**Scientist:** The target is a PadR-family transcriptional regulator from Actinomycetes. The site spans helices from both ends of its chain and neighbouring loops.

Target: MPANAPRLTPQTTQLLALLLATPTEPRYGRDLARETGLKTGTVHPILARLELAGWIDSFWEDPAEHEDQGRPRRRYYRLTDDGERAARAALADTARQSARTPATNLRTQPGYQW

Starting nanobody: QVQLQESGGGLVQAGGSLRLSCAASGRTDSILAMGWFRQAPGTEREFVAAIFRIGGLTYYADSVKGRFTISIDKAKNTVYLQMNSLKPEDTAVYYCAAIDDDYDDNDYDYWGQGTQVTVSS

The two are predicted to dock like this:
């Protein structure tokens, strides 16, 4: 297994499901927190891990957009092509897991890697 | 805690249709996904369909694609399974199941009692 593949916690799965609903739409981190019901302190570490794994990219909004409104720049996130493919496979496995994956292997592993 | 209650099972002729419902109660805002599984006598329980509450992504077993449709009414916390073009091999007890965010895994930890679907030839 790859050493830096992201762990699929329920919170990570929720974020991936939301991103997959509109995979080409850039998403603002606060909006992701609001739509999942997760705290921003939970969401941002997950986004960092997904970006490190290459599943998402981030970029900053155009300066003209936030300078006119007098607010800090927003950081947006979007699935990469590889990330979309991997996330779809992971969610499919989650959806079907009781028919395919022995519960003993999943439930006894620590929260590190698959 | 989450409680699940199936309804809508019954006897139907081959080629017919049936709609199953699964009402969730309790801590329903913790639900990540809901799914349907089925088990015929002498067989292992098999996956039928699932839907993720956030994002609405759906997944189906190959044996039911194009015939079954899963949907969710978030306001009622109820998941439906519309079953069309039913075949005798669809005869089984159908179970509703849910994945929630209370555990450090993505397992179906909550299950309904099941509803019988019988398709006669």
């Amino acid at each position: 297994m790859p050493a830096n593949a992201p762990r699929l916690t329920p919170q990570t799965t929720q974020l991936l499901a939301l991103l997959l609903a509109t995979p080409t739409e850039p998403r603002y981190g606060r909006d992701l927190a609001r739509e999942t019901g997760l705290k921003t302190g939970t969401v941002h570490p997950i986004l960092a891990r997904l970006e490190l794994a290459g599943w998402i990219d981030s970029f900053w909004e155009d300066p003209a957009e936030h300078e006119d409104q007098g607010r800090p720049r927003r950081r947006y996130y979007r699935l990469t092509d590889d990330g979309e493919r991997a996330a779809r496979a992971a969610l499919a496995d989650t959806a079907r897991q009781s028919a395919r994956t022995p519960a003993t292997n999943l439930r006894t592993q620590p929260g590190y890697q698959w | 805690q989450v409680q699940l209650q199936e309804s809508g099972g019954g006897l139907v002729q081959a080629g017919g249709s049936l709609r199953l419902s699964c009402a969730a109660s309790g801590r329903t805002d913790s639900i990540l996904a809901m799914g349907w599984f089925r088990q015929a006598p002498g067989t292992e329980r098999e996956f039928v369909a699932a839907i993720f509450r956030i994002g609405g992504l759906t997944y189906y077993a190959d044996s039911v694609k194009g015939r079954f449709t899963i949907s969710i009414d978030k306001a009622k916390n109820t998941v439906y399974l519309q079953m069309n073009s039913l075949k005798p091999e669809d005869t089984a007890v159908y179970y509703c199941a849910a994945i929630d965010d209370d555990y450090d895994d993505n397992d179906y930890d909550y299950w309904g009692q099941g509803t019988q679907v019988t398709v006669s030839s």

**Colleague:** All structures and binding effects here are computed, and only experiments could confirm them. Numbering runs sequentially along each chain, without an antibody scheme.

**Scientist:** What about D to Y at both positions 101 and 107, in the binder's CDR3? D101 grazes target P10, Q11 and Q14, and D107 grazes Q97 and R107.

**Colleague:** The variant ranks about the same, so the starting design remains our reference, the best so far, on which each variant is built. Y101 rests against target P10 and Q14, and Y107 against R100, without evident net benefit.

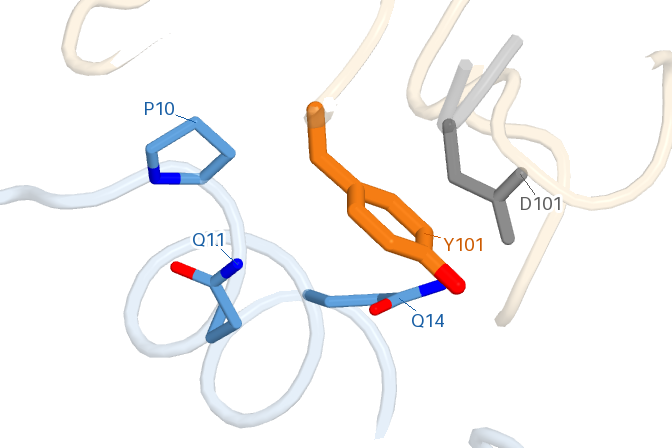
D to Y at position 101, with the old side chain gray, the new one orange, and target P10, Q11 and Q14 blue. Here and below, any dashes link polar atoms that lie close in one sampled model; the text goes by what most predictions agree on, which may be fewer bonds.

**Scientist:** And Y to Q at position 59, with D to S at 107? Y59, in CDR2, lies against target L91, A92 and A95.

**Colleague:** Predicted binding is far weaker, with no reliable placement of the nanobody. Glutamine may cover that nonpolar patch poorly, though either substitution could be responsible.

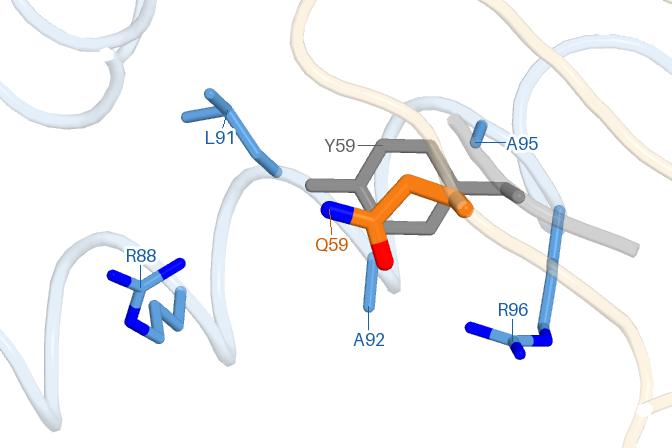
Y to Q at position 59, with target L91, A92 and A95.

**Scientist:** Take L to R at position 32 and Y to F at 108. In CDR1, L32 contacts target T13 and Q14. In CDR3, Y108 touches target A95 and hydrogen-bonds to its backbone.

**Colleague:** This ranks far worse, and the binding geometry is uncertain. Phenylalanine lacks the hydroxyl for that bond, while arginine adds bulk and charge. Both could matter.

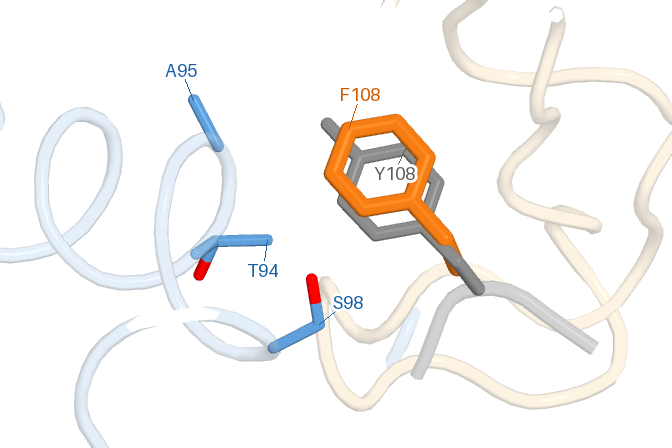
Y to F at position 108, with target T94, A95 and S98.

**Scientist:** How about Y to W at position 108, plus I to L at 99, a CDR3 residue that just brushes target T94 and Q97?

**Colleague:** The pair is expected to hurt greatly, and no dependable pose emerges. Tryptophan probably cannot reproduce tyrosine's hydrogen-bond geometry, but the leucine's effect is not separated out.

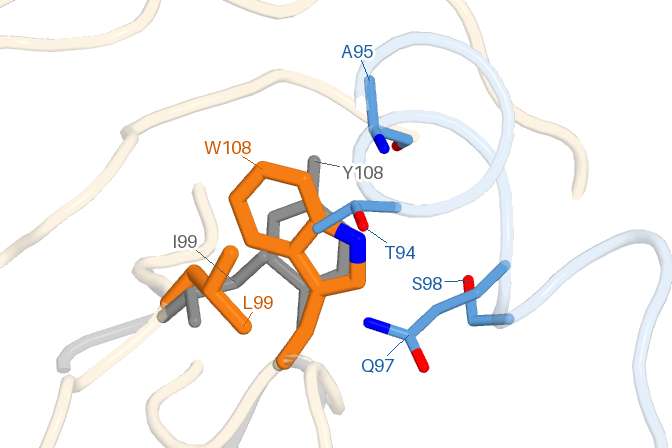
Y to W at position 108 and I to L at 99, with target T94, A95 and Q97.

**Scientist:** What does Y to L at position 59 do alone, over target L91, A92 and A95?

**Colleague:** It ranks far worse, leaving the nanobody's placement unresolved. Leucine is hydrophobic too, so the patch seems to need something more, perhaps the reach and flat face of a ring.

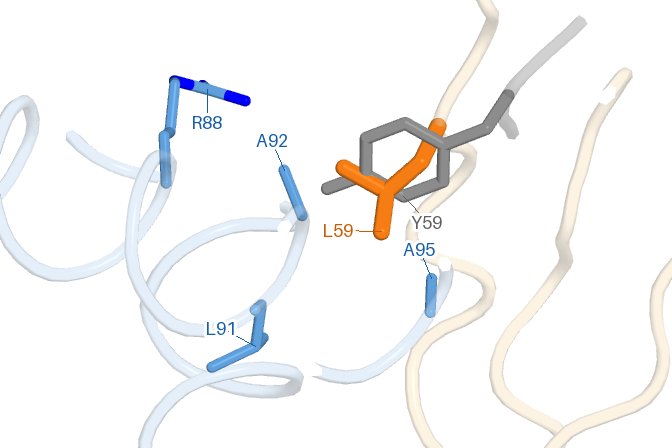
Y to L at position 59, with target L91, A92 and A95.

**Scientist:** Then Y to R at position 59, with Y to E at 103, where CDR3 skims target P10?

**Colleague:** Predicted binding is much weaker, with no trustworthy contacts to read. Arginine is plausibly a poor match for a nonpolar patch near target R96, although the glutamate may contribute.

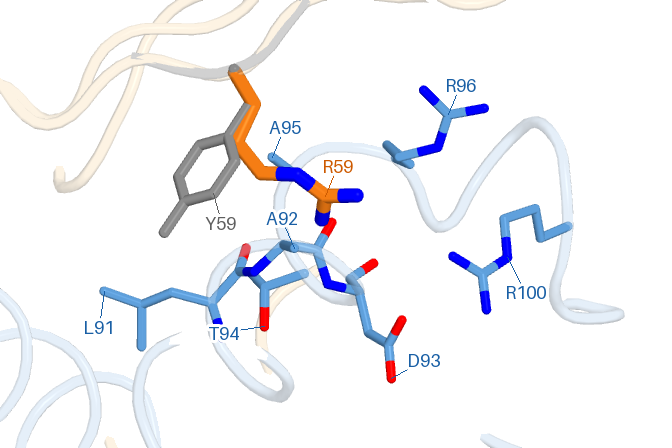
Y to R at position 59, with target L91, A92, A95 and R96.

**Scientist:** Consider L to N at position 32, replacing the leucine against target T13 and Q14.

**Colleague:** The ranking hardly moves, and the reference stays. N32 makes no consistent contact, and the nanobody sits differently, so this does not show that leucine is dispensable in the original arrangement.

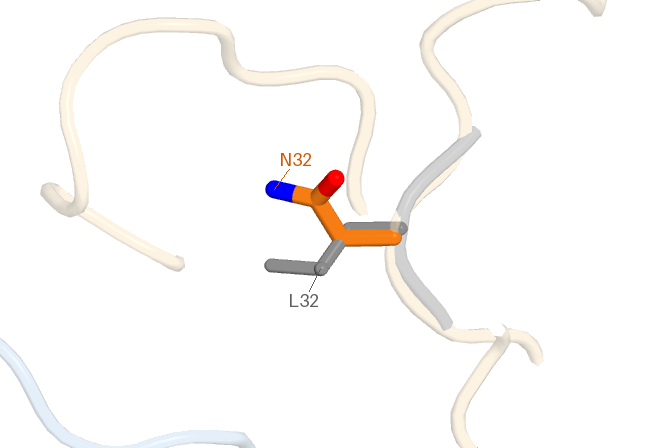
L to N at position 32, with no target residue close enough to draw.

**Scientist:** What happens with F to L at position 52 and Y to G at 59? F52, in CDR2, meets target A17, L91, T94 and A95, sharing part of Y59's patch.

**Colleague:** The variant ranks far worse, and its pose cannot be trusted. Losing both rings probably strips much of the cover from target L91 and A95, though each one's share is unknown.

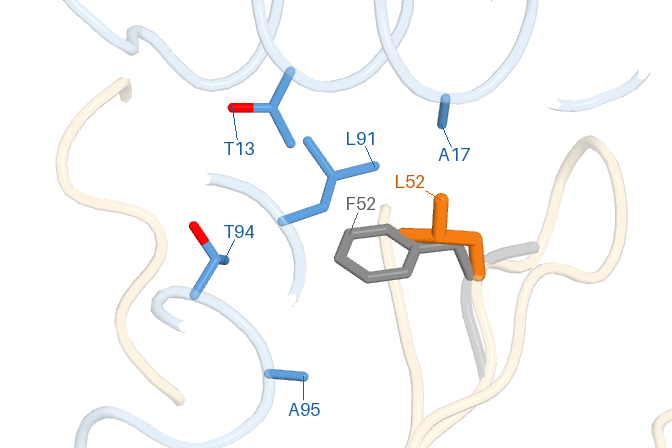
F to L at position 52, with target A17, L91, T94 and A95.

**Scientist:** What about I to Y at position 54? This CDR2 isoleucine leans on target L18 and T36.

**Colleague:** The modelled interface deteriorates sharply. Y54 reaches target Q14, E35 and T36 and hydrogen-bonds to the T36 backbone, but leaves L18. The larger ring may fit this spot less comfortably than a compact, branched side chain.

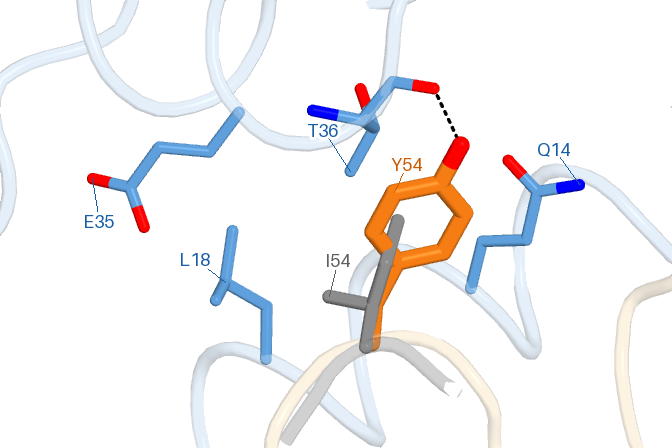
I to Y at position 54, with target Q14, L18, E35 and T36.

**Scientist:** And G to I at position 55, with D to Q at 109? G55, in CDR2, scarcely reaches target A17 and A21, while D109, in CDR3, forms a salt bridge with target R107.

**Colleague:** Predicted binding is weaker. I55 meets target A17, L18 and A21, and Q109 has no lasting contact. The nanobody shifts, with F52 losing target A17 and T94, and I54 losing L18. Bulk at 55 may displace its neighbours, but that substitution is not isolated.

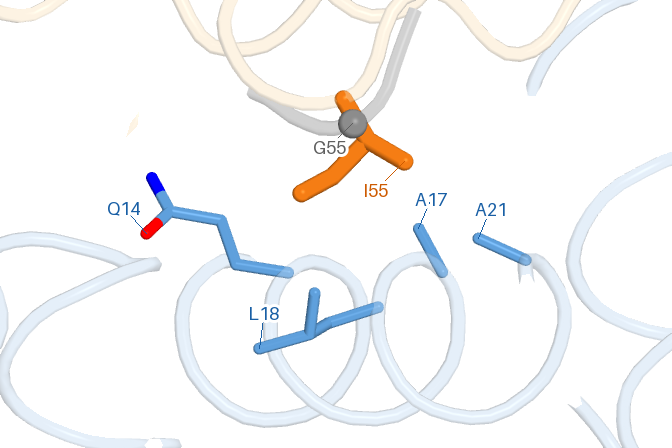
G to I at position 55, with target A17, L18 and A21.

**Scientist:** Take N to F at position 106. This CDR3 asparagine hydrogen-bonds to target T13 and the L8 backbone, touches T94, and bonds to Q97 through its own backbone.

**Colleague:** That is expected to hurt badly, and no convincing arrangement remains. A phenyl ring cannot make the amide's hydrogen bonds, which likely help anchor the loop, and it may also be too large.

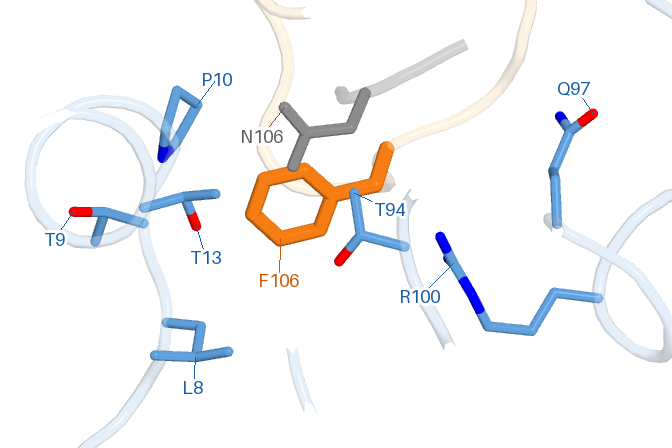
N to F at position 106, with target L8, T13, T94 and Q97.

**Scientist:** Suppose that same asparagine goes from N to M at position 106, together with I to Y at 54, beside target L18 and T36?

**Colleague:** It ranks worse, though by less than Y54 alone. M106 lies against target P10, T13 and T94 without the hydrogen bonds, and Y54 contacts Q14, L18 and T36. Flexible methionine may partly replace polar bonds with packing, but the contacts do not clearly explain the milder loss.

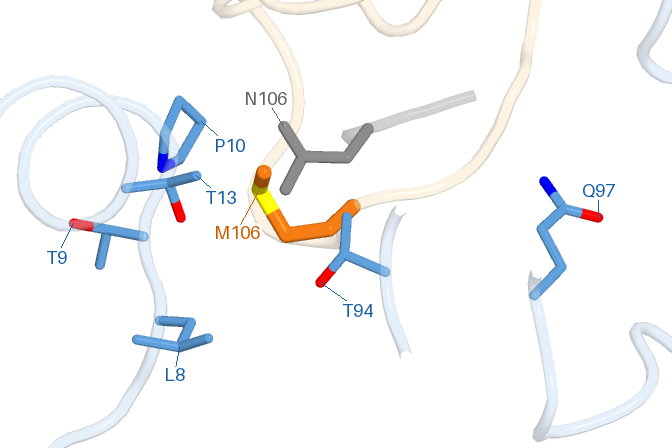
N to M at position 106, with target P10, T13 and T94.

**Scientist:** What about D to A at position 109, the aspartate paired with target R107?

**Colleague:** Predicted binding is stronger, and this variant becomes the reference. A109 makes no persistent target contact, so the contacts do not explain the gain. Perhaps the salt bridge does not repay the cost of drawing a charge away from water. It also suggests that losing this bridge is not what holds back the variant with I55 and Q109.

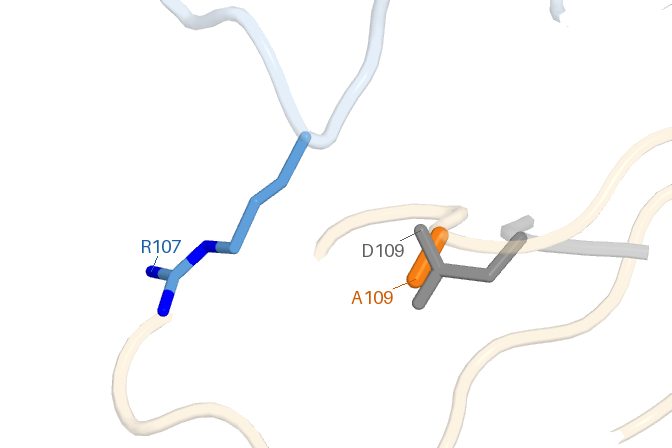
D to A at position 109, with target R107.

**Scientist:** With A109 carried forward, how about F to S at position 52 and Y to R at 108? Here F52 touches target L91, T94 and A95, and Y108 still bonds to the A95 backbone.

**Colleague:** The variant ranks far worse, with no credible binding geometry. Both rings around target A95 give way to polar side chains, which probably undoes the packing there. Either loss might be enough.

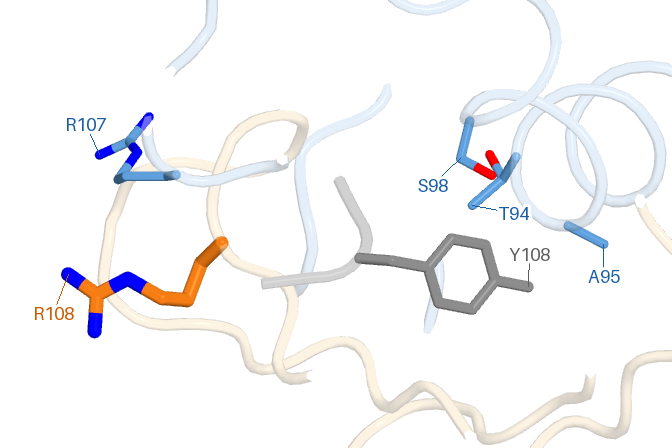
Y to R at position 108, with target T94, A95, S98 and R107.

**Scientist:** Consider D to V at position 101 and D to E at 104, both in CDR3. D101 grazes target P10, Q11 and Q14, and D104 skims R7 and P10.

**Colleague:** The modelled interface improves, and both substitutions join the reference. V101 settles against target P10, Q11 and Q14, and its backbone hydrogen-bonds to Q11. Binder I54 also gains target Q14, while E104 stays peripheral. Valine looks the likelier contributor, although the pair alone cannot establish that. Since the earlier variant with Y101 brings no gain, shape may matter beyond removing the charge.

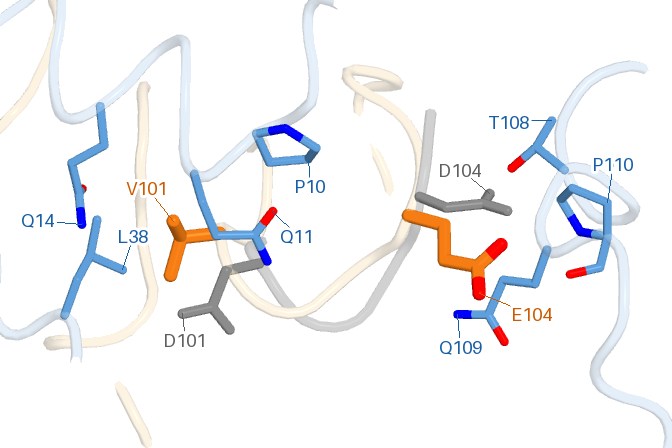
D to V at position 101 and D to E at 104, with target P10, Q11 and Q14.

**Scientist:** Then L to Y at position 32 and F to T at 52? L32 now touches target P10, T13 and Q14, and F52 touches A17, L91, T94 and A95.

**Colleague:** Predicted binding is far weaker, and the new contacts cannot be assigned reliably. Threonine is probably too small to span the two target helices as phenylalanine does, and tyrosine might crowd position 32.

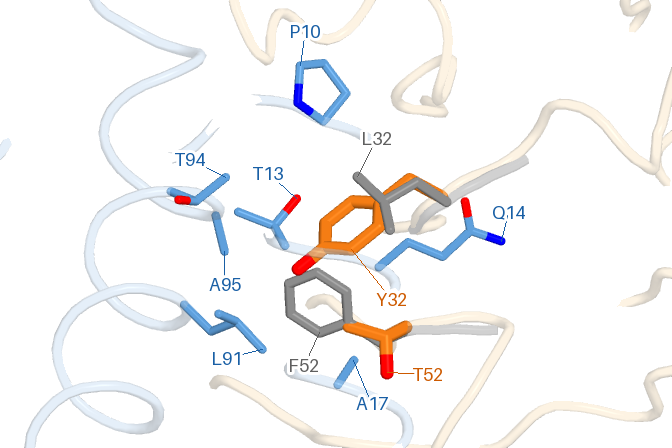
L to Y at position 32 and F to T at 52, with target T13, Q14, A17, L91 and A95.

**Scientist:** What does A to W at position 50 do? This CDR2 alanine sits against target A95.

**Colleague:** It is expected to hurt severely. W50 still touches target A95, but the nanobody moves. Despite new contacts elsewhere, binder F47 loses target R96, F52 loses T94, and I54 loses Q14. The large ring seems to act as a wedge where a methyl group allows close approach.

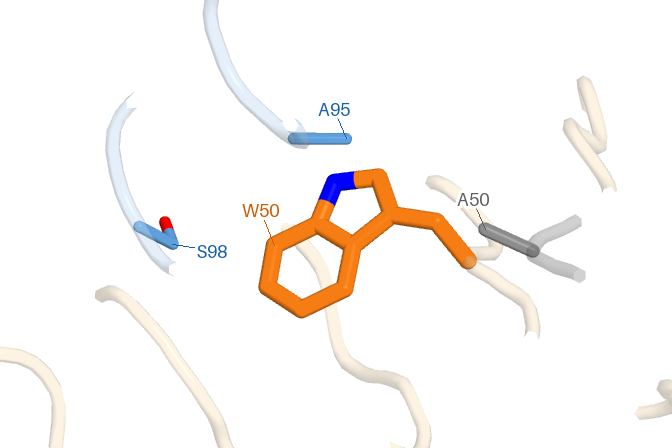
A to W at position 50, with target A95 and S98.

**Scientist:** And L to F at position 57 with Y to H at 59? In CDR2, L57 contacts target L20, and Y59 covers L91, A92 and A95.

**Colleague:** Predicted binding is essentially unchanged, so the reference stands. F57 rests on target R88 and L91. H59 meets A92, A95 and R96 and hydrogen-bonds to R96, while binder Y60 loses its backbone bond to that arginine. Histidine keeps a flat ring, unlike the other replacements at 59, which may explain the tolerance. F57 could also compensate by covering target L91.

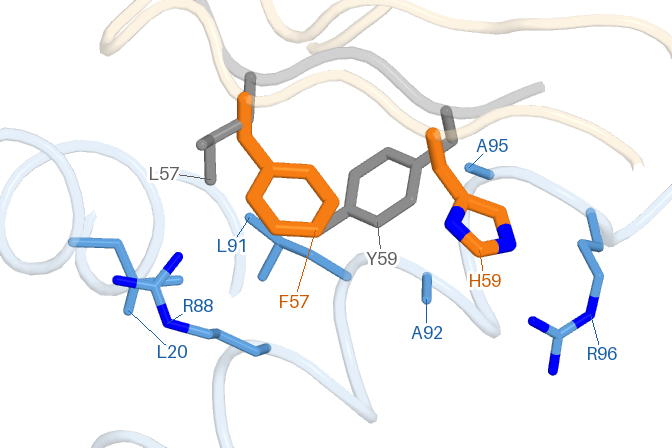
Y to H at position 59 and L to F at 57, with target R88, L91, A92, A95 and R96.

**Scientist:** How about E to D at position 104, restoring the original residue where glutamate lightly brushes target R7 and P10?

**Colleague:** It ranks about level, and the reference keeps E104. D104 makes a backbone hydrogen bond to target R7 with no apparent advantage. Because either acid serves, the earlier joint gain appears to come from V101.

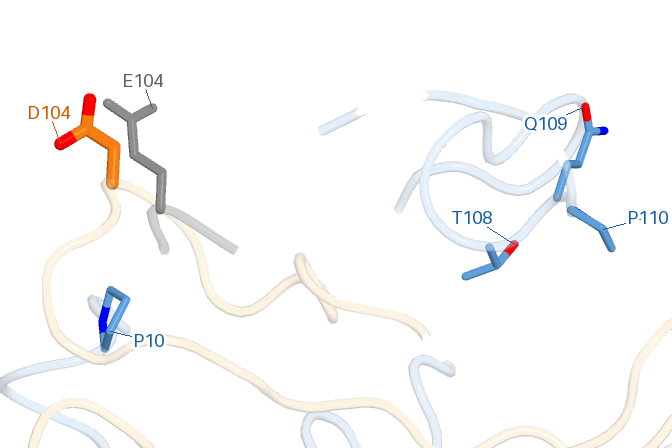
E to D at position 104, with target P10, T108, Q109 and P110.

**Scientist:** Which design comes out best overall?

**Colleague:** The one with D to V at position 101, D to E at 104 and D to A at 109. It ranks far better than the start, and its interface is predicted with confidence.

Final nanobody: QVQLQESGGGLVQAGGSLRLSCAASGRTDSILAMGWFRQAPGTEREFVAAIFRIGGLTYYADSVKGRFTISIDKAKNTVYLQMNSLKPEDTAVYYCAAIDVDYEDNDYAYWGQGTQVTVSS

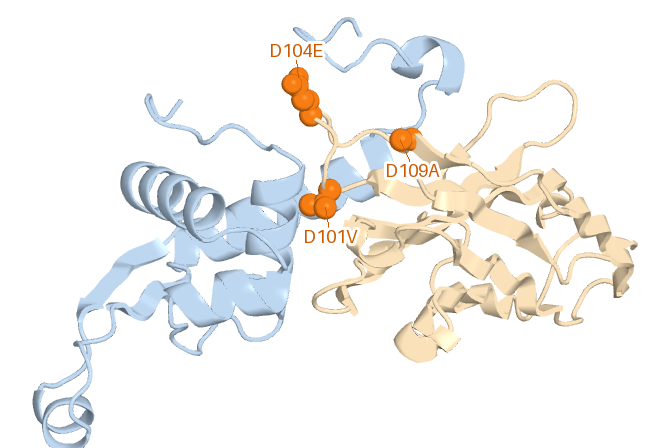
The whole final complex, with the target pale blue, the binder pale orange, and side chains that differ from the start as orange spheres.

**Scientist:** So what does this target want from a binder?

**Colleague:** The predictions favor aromatic side chains around target A95, supplied by binder F47, F52, Y59 and Y108, with a small alanine at 50. Of those rings, only Y59 is changed alone, and F47 is never varied. On the target's N-terminal helix, they favor compact hydrophobic side chains, valine at binder position 101 and isoleucine at 54. They also favor asparagine at 106, hydrogen-bonded to target L8 and T13, and alanine over aspartate at 109, while either acid suits 104.

They argue against large rings at 50, 54 and 106, against giving up the ring at 59, and, less certainly, against bulk at 55 or replacing F52 and Y108. An extra hydrogen bond or salt bridge is not in itself a sign of stronger predicted binding here, and preserving the close fit across both helices seems to matter more.